Student: The target is an HTH luxR-type domain-containing protein from Pseudomonas: MRTALVECLHARGSPLSDRELEVLKWSAMGKTAWEIGQLISISEPTVKFHFSNIYKKLQVTSRAQALSHTISHGWI

The starting nanobody, numbered sequentially, is: EVQLVESGGGLVQPGGSLRLSCTTSTSSFRLPIFGWYRQAPGKQRELVASIFEEDNINYADSMKGRFTISRDNARNTVFLEMNNLTTEDTAVYYCNADEIDEDGDMTLYWGQGTQVTVSS

Predicted starting complex, target first:
């Protein structure tokens, strides 16, 4: 229950896909779009497309805003 | 200079279909990411769809299956095909382009918008 509940709460209400959350987690660790692409085996432009979609869903325009918003909701 | 001009809006009955077009300048069509937003009266502007190149597409969950984004590089045009429209789809629809810089920050470019009204 504790582990399953934590996973539920972590993902509950998030407008972001699992891939989008994964990209943000790496960004929170200081990884660049290129580095994220290497880590998850997609191109840098595709990583940037994920960032674009994240920011549009959260109605923000900066990495700092996106990370702050996501962390405050417990999604990462 | 990025210039985006939307067209194709209008009045349509519930259940109907509409195709929006966004014509861009040649220099703005080199931007990798285009999209559509909408804003209903009294509401915040919300994402409808984004497209990267020709086949990397993201839709808002509520739009899945009803709306299709595409682009035609030869005509410097981005499209939004909207099907099974309801009165809740009434809004001003905005074409946008964006880019992500090396700091991970996004710059957005907007068109002037085109009105879509779904009414019996």
């Amino acid at each position: 229950m504790r582990t399953a509940l934590v996973e539920c709460l972590h993902a509950r209400g998030s407008p972001l896909s699992d891939r989008e959350l994964e990209v943000l987690k790496w960004s929170a660790m200081g990884k660049t779009a290129w580095e994220i692409g290497q880590l998850i085996s997609i191109s840098e432009p595709t990583v940037k497309f994920h960032f674009s979609n994240i920011y549009k869903k959260l109605q923000v325009t900066s990495r700092a805003q996106a990370l702050s918003h996501t962390i405050s909701h417990g999604w990462i | 200079e990025v210039q985006l001009v939307e067209s194709g809006g209008g009045l349509v009955q519930p259940g109907g279909s509409l195709r929006l077009s966004c014509t861009t300048s040649t220099s703005s069509f080199r931007l990798p990411i285009f999209g559509w937003y909408r804003q209903a009266p009294g509401k915040q502007r919300e994402l409808v769809a984004s497209i990267f190149e020709e086949d990397n597409i993201n839709y808002a969950d509520s739009m899945k299956g009803r709306f299709t984004i595409s682009r035609d590089n030869a005509r410097n045009t981005v499209f939004l095909e909207m099907n099974n429209l309801t009165t809740e789809d009434t809004a001003v629809y905005y074409c946008n382009a964006d880019e992500i810089d090396e700091d991970g920050d996004m710059t957005l470019y907007w068109g002037q918008g085109t009105q879509v009204t779904v009414s019996s």

Tutor: All structures and binding outcomes here are computed, not measured.

Student: The first trial is N58H/D105Y. Binder Asn58 in CDR2 touches target Asn53, while Asp105 in CDR3 contacts target Ser62 and hydrogen-bonds to the Arg63 backbone. What happens?

Tutor: The pair is expected to reduce affinity. His58 keeps its contact, but Tyr105 rests on target Thr61 instead. Losing the aspartate's hydrogen bond may matter, although binder Gly104 gains one to Arg63.

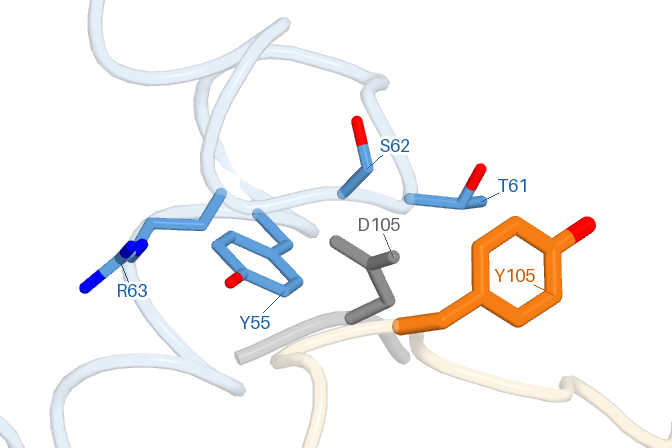
D105Y near target Thr61, Ser62 and Arg63, with the old side chain gray, the new orange and target residues blue. Dashes in these pictures mark polar contacts in a single prediction; some don't hold up in repeat predictions, and the text doesn't count them.

Student: What about S28I/D55A/L108P? Binder Ser28 and Asp55 lack steady contacts, and Leu108 in CDR3 grazes target Lys56 and Thr61.

Tutor: This is predicted to boost binding and becomes the best design so far. Pro108 packs against target Thr61, and binder Tyr37 and Asn96 gain hydrogen bonds to target Lys56. Proline may steady the loop, though no substitution is tested alone.

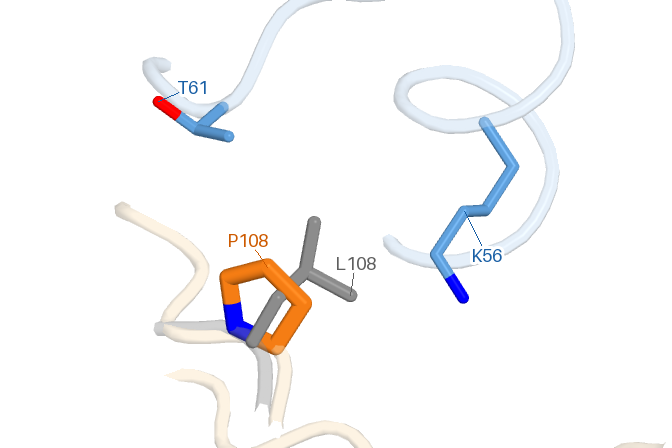
L108P beside target Lys56 and Thr61.

Student: Next is D98N/P108T. Binder Asp98 hydrogen-bonds to target Ser52 and forms a salt bridge with Lys56; Pro108 touches target Thr61.

Tutor: It is predicted to be very harmful, and no reliable binding arrangement emerges. Neutral asparagine cannot form that salt bridge, and threonine may loosen the loop.

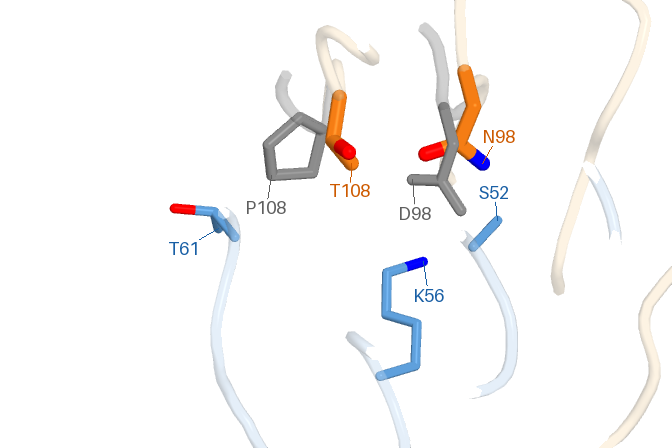
D98N/P108T overlaid on the earlier pose, with target Ser52, Lys56 and Thr61.

Student: And D98E/G104S? Besides Asp98, this replaces binder Gly104, whose backbone hydrogen-bonds to target Tyr55.

Tutor: That is predicted to diminish binding. Glu98 keeps the aspartate's interactions and Ser104 adds contacts with target Phe51 and Arg63, but binder Tyr37 and Asn96 lose their bonds to target Lys56. The longer acid may disturb that cluster.

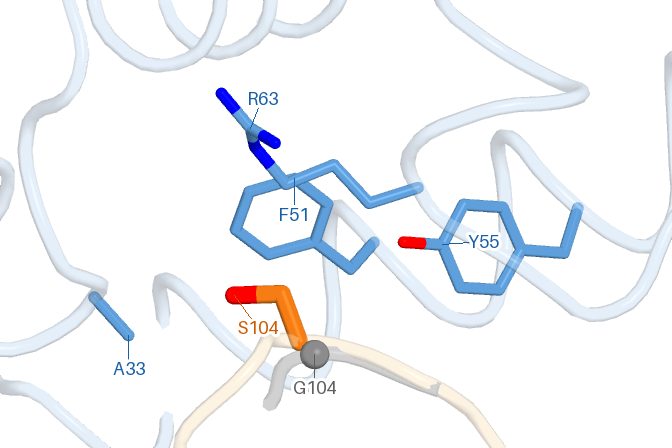
G104S among target Phe51, Tyr55 and Arg63.

Student: How does S50E/D105P fare? Binder Ser50 in CDR2 brushes target Asn53, and Asp105 holds the target's Arg63 backbone.

Tutor: It is expected to reduce affinity sharply, leaving the docking uncertain. Glutamate may crowd position 50, and proline lacks the aspartate's hydrogen-bonding side chain.

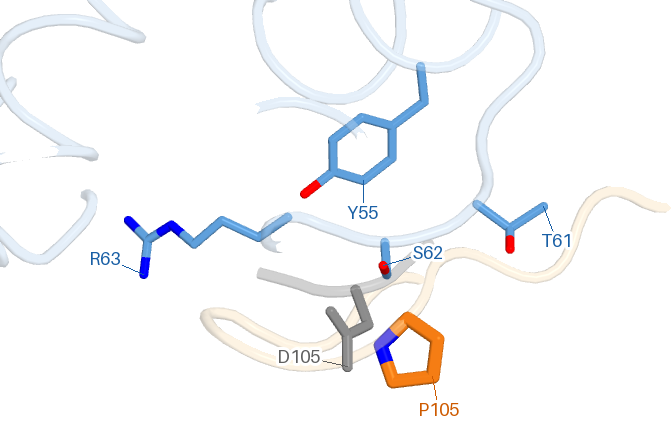
D105P near target Thr61, Ser62 and Arg63.

Student: Then comes I33Y/N96W. Binder Ile33 in CDR1 lies against target Phe49, and Asn96 hydrogen-bonds to target Lys56.

Tutor: These are predicted to diminish binding greatly. The model cannot place the nanobody with confidence; perhaps the large rings do not fit.

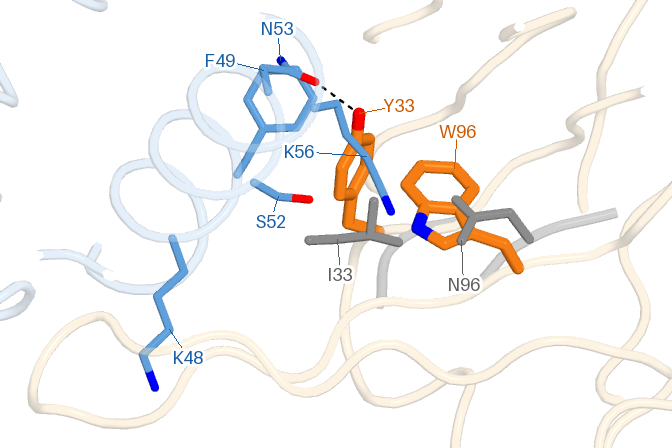
I33Y/N96W with target Phe49, Ser52 and Lys56.

Student: What of D101H/D105F? Binder Asp101 hardly reaches target Lys48, while Asp105 meets target Ser62 and Arg63.

Tutor: The pair is predicted to be strongly harmful, with no dependable complex. Removing acids near a positively charged patch, along with Asp105's hydrogen bond, is a plausible cause.

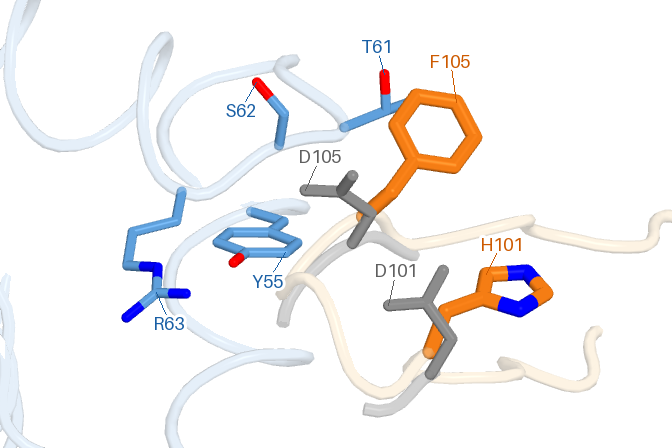
D101H/D105F, shown with target Tyr55, Ser62 and Arg63.

Student: Consider F52Y/E99L. Binder Phe52 in CDR2 covers target Pro45, Thr46 and Phe49; Glu99 has no lasting contact.

Tutor: This is expected to enhance affinity, so both carry forward. Tyr52 keeps Pro45 and Phe49, while binder Ser50 and Asn58 now also pack on target Phe49. CDR2 may sit more snugly, though Leu99 could contribute without touching the target.

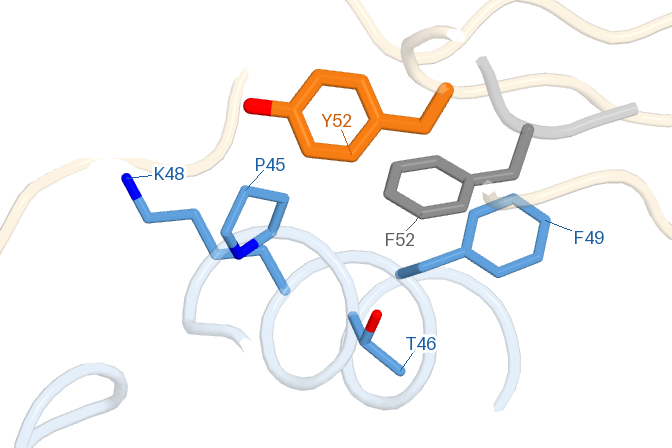
F52Y beside target Pro45, Thr46 and Phe49.

Student: What about I33Y/S50V? Binder Ile33 and Ser50 both touch target Phe49, and Ile33 also reaches target Ser52.

Tutor: It is predicted to diminish binding severely. Tyr33 retains both contacts, but Val50 has no steady partner, and hydrogen bonds to target Thr46 and Lys56 disappear. Added bulk may shift the binder.

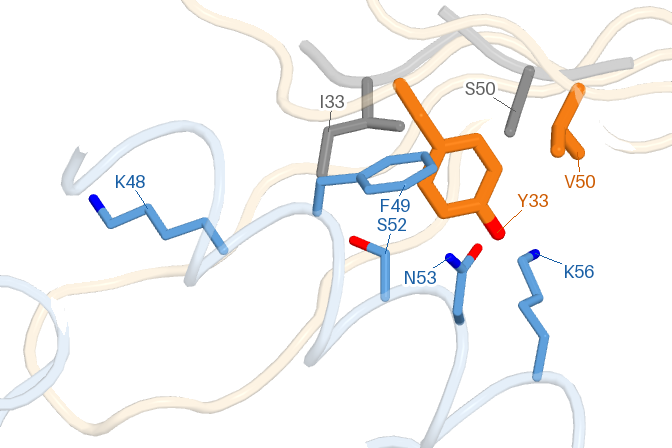
I33Y/S50V near target Phe49, Ser52 and Lys56.

Student: And I33L/N96G/I100L? Binder Ile33 contacts target Phe49 and Ser52, Asn96 bonds to target Lys56, and Ile100 in CDR3 touches target Lys48 and Ser52.

Tutor: Together they are predicted to be very harmful, and the placement becomes unreliable. Glycine loses the side-chain hydrogen bond, and leucine's different branching may fit poorly.

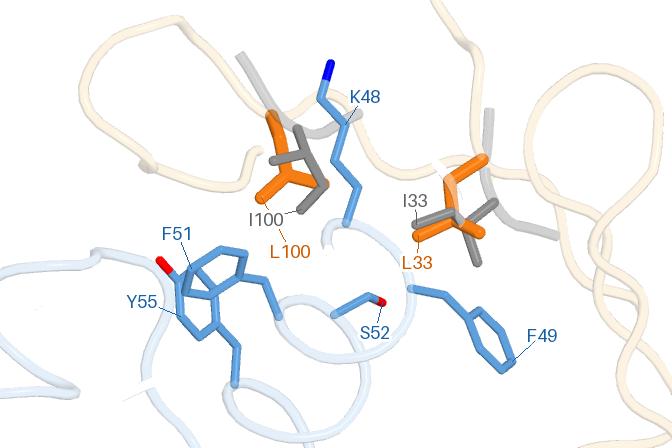
I33L and I100L with target Lys48, Phe49 and Ser52.

Student: Next is S50Y/Y52F. Both binder residues lean on target Phe49, and Tyr52 also meets Pro45.

Tutor: This is expected to reduce affinity greatly. Both rings touch Phe49 and Phe52 regains target Thr46, but binder Asn56 loses its bond to Thr46 and Asn58 leaves Phe49. Tyr50 may displace its neighbours.

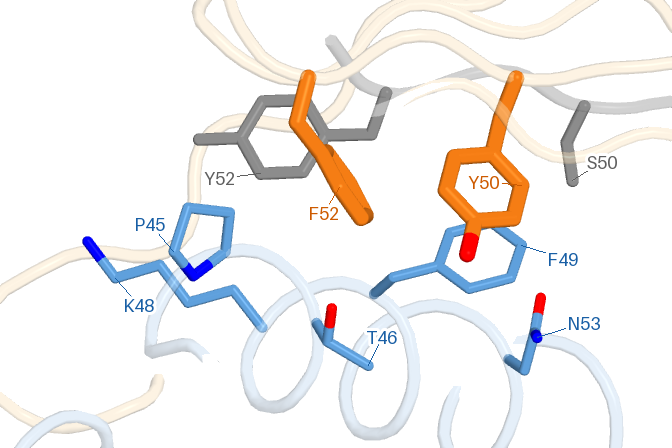
S50Y/Y52F beside target Pro45, Thr46 and Phe49.

Student: How about I51H/N96D/I100S? Binder Ile51 skims target Phe49, Asn96 bonds to target Lys56, and Ile100 contacts target Lys48 and Ser52.

Tutor: The combination is predicted to be highly harmful. Asp96 gains a salt bridge to Lys56, but Ser100 loses Ser52, binder Tyr37 loses its Lys56 bond, and binder Met106 stops packing on target Lys56 and Thr61. The new charge pair apparently cannot compensate.

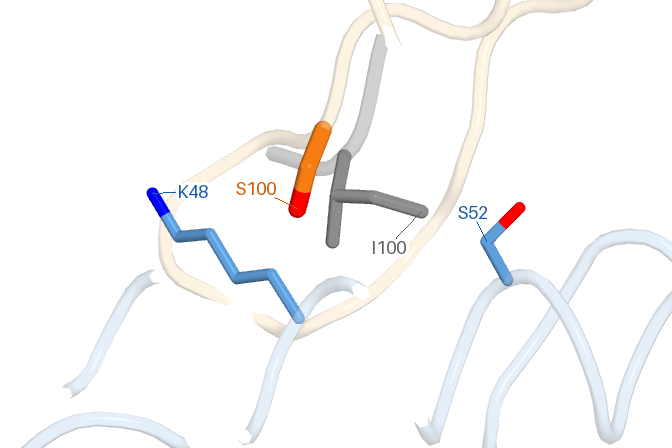
I100S with target Lys48 and Ser52.

Student: What does D98K/G104N do? Binder Asp98 pairs with target Ser52 and Lys56, and Gly104 bonds to target Tyr55.

Tutor: It is predicted to diminish binding drastically, without a trustworthy pose. Lys98 would put a positive charge beside the target's Lys56, probably turning attraction into repulsion.

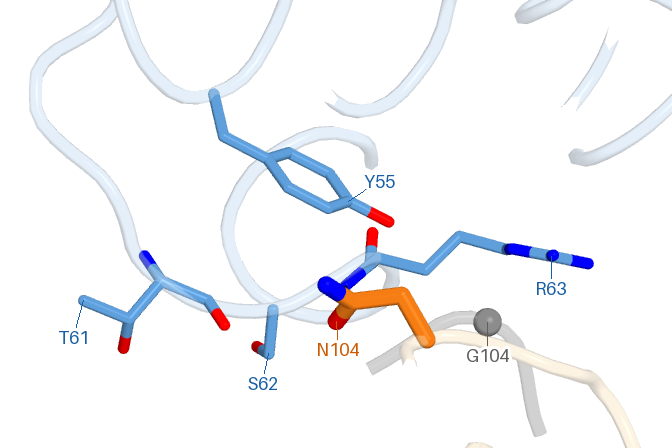
G104N near target Tyr55, Thr61 and Arg63.

Student: And S50V/E53R, both in CDR2? Binder Ser50 touches target Phe49, and Glu53 touches target Pro45.

Tutor: A large reduction in affinity is expected. Val50 keeps its contact, while Arg53 only grazes Pro45. Those small changes do not explain so large a loss.

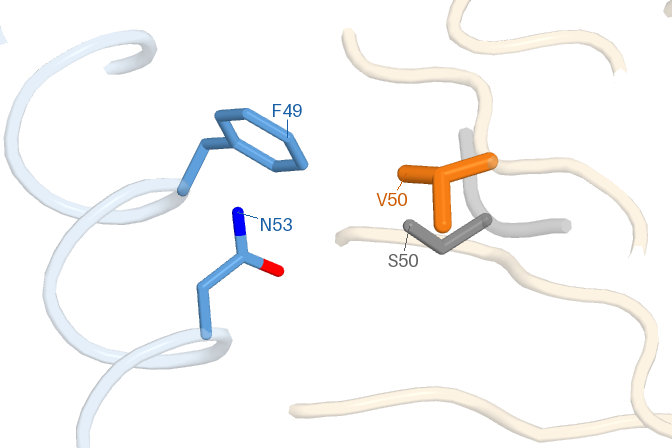
S50V beside target Phe49 and Asn53.

Student: What about R30S/P32L in CDR1? Binder Arg30 lies near the similarly charged target Lys48; Pro32 makes no steady contact.

Tutor: This is predicted to be helpful and becomes the best design so far. Neither new residue holds the target, but binder Ile100 gains contact with target Tyr55. Relief of charge repulsion is plausible, though Leu32 may contribute.

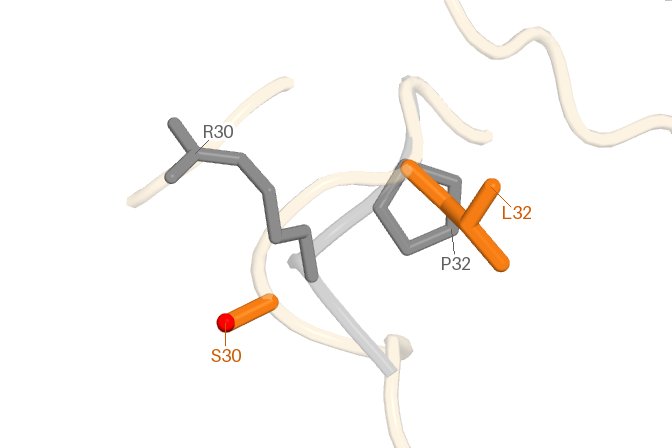
R30S/P32L with the old binder overlaid on the new pose, and no target residue near enough to draw.

Student: Then Y52D/N56D/N96I? Binder Tyr52 covers target Pro45 and Phe49, Asn56 bonds to target Thr46 and touches Phe49, and Asn96 bonds to target Lys56.

Tutor: It is expected to reduce affinity steeply, with no convincing docking. Acids probably suit this largely nonpolar patch poorly, and isoleucine's side chain cannot hydrogen-bond.

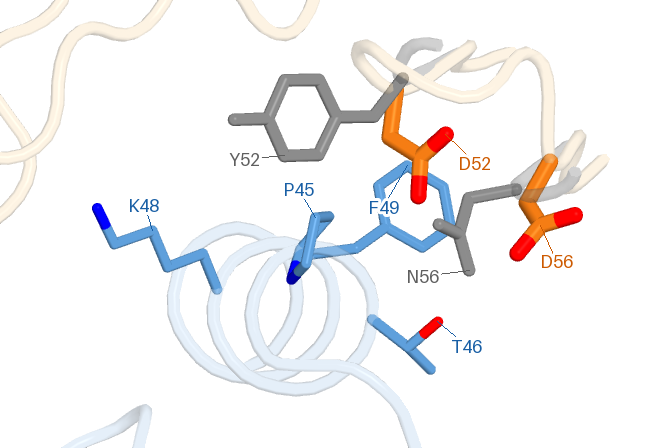
Y52D/N56D overlaid on the earlier pose, with target Pro45, Thr46 and Phe49.

Student: And Y52R/G104N? Binder Tyr52 rests on target Pro45 and Phe49, and Gly104 bonds to target Tyr55.

Tutor: The pair is predicted to be harmful. Asn104 keeps the bond and adds target Phe51, but Arg52 touches only Phe49, and binder Glu53 also loses Pro45. An aromatic ring likely covers this patch better.

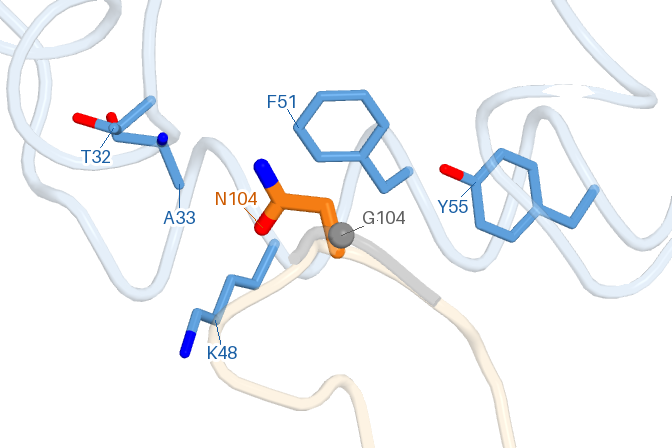
G104N beside target Phe51 and Tyr55.

Student: Which design is best overall?

Tutor: The one carrying S28I/R30S/P32L/F52Y/D55A/E99L/L108P, predicted to bind far better than the start, with a confidently modelled interface: EVQLVESGGGLVQPGGSLRLSCTTSTSIFSLLIFGWYRQAPGKQRELVASIYEEANINYADSMKGRFTISRDNARNTVFLEMNNLTTEDTAVYYCNADLIDEDGDMTPYWGQGTQVTVSS

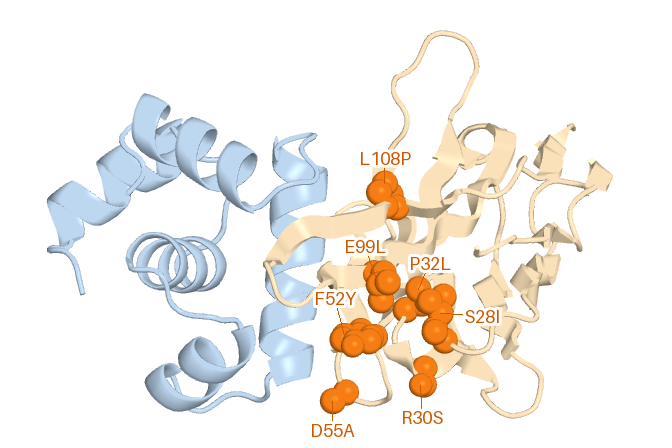
The final complex, with the target pale blue, the binder pale orange and substituted side chains as orange spheres.

Student: So what does this target want from a binder?

Tutor: The predictions favor surrounding target Lys56 with an acid, Asp98, and hydrogen-bond partners, Tyr37 and Asn96. Around target Pro45, Thr46 and Phe49, they favor an aromatic binder residue at 52, a small Ser50, branched Ile33 and hydrogen-bonding Asn56. In CDR3, nonpolar Ile100, Met106 and Pro108 cover the surface from target Lys48 to Thr61, Gly104 bonds to target Tyr55, and Asp105 holds the target's Arg63 backbone.

They disfavor extra bulk at binder positions 33 and 50, replacing Asn96, Asp98 or Asp105, and positive charge near the target's lysines. Since substitutions always came in groups, each preference remains an inference.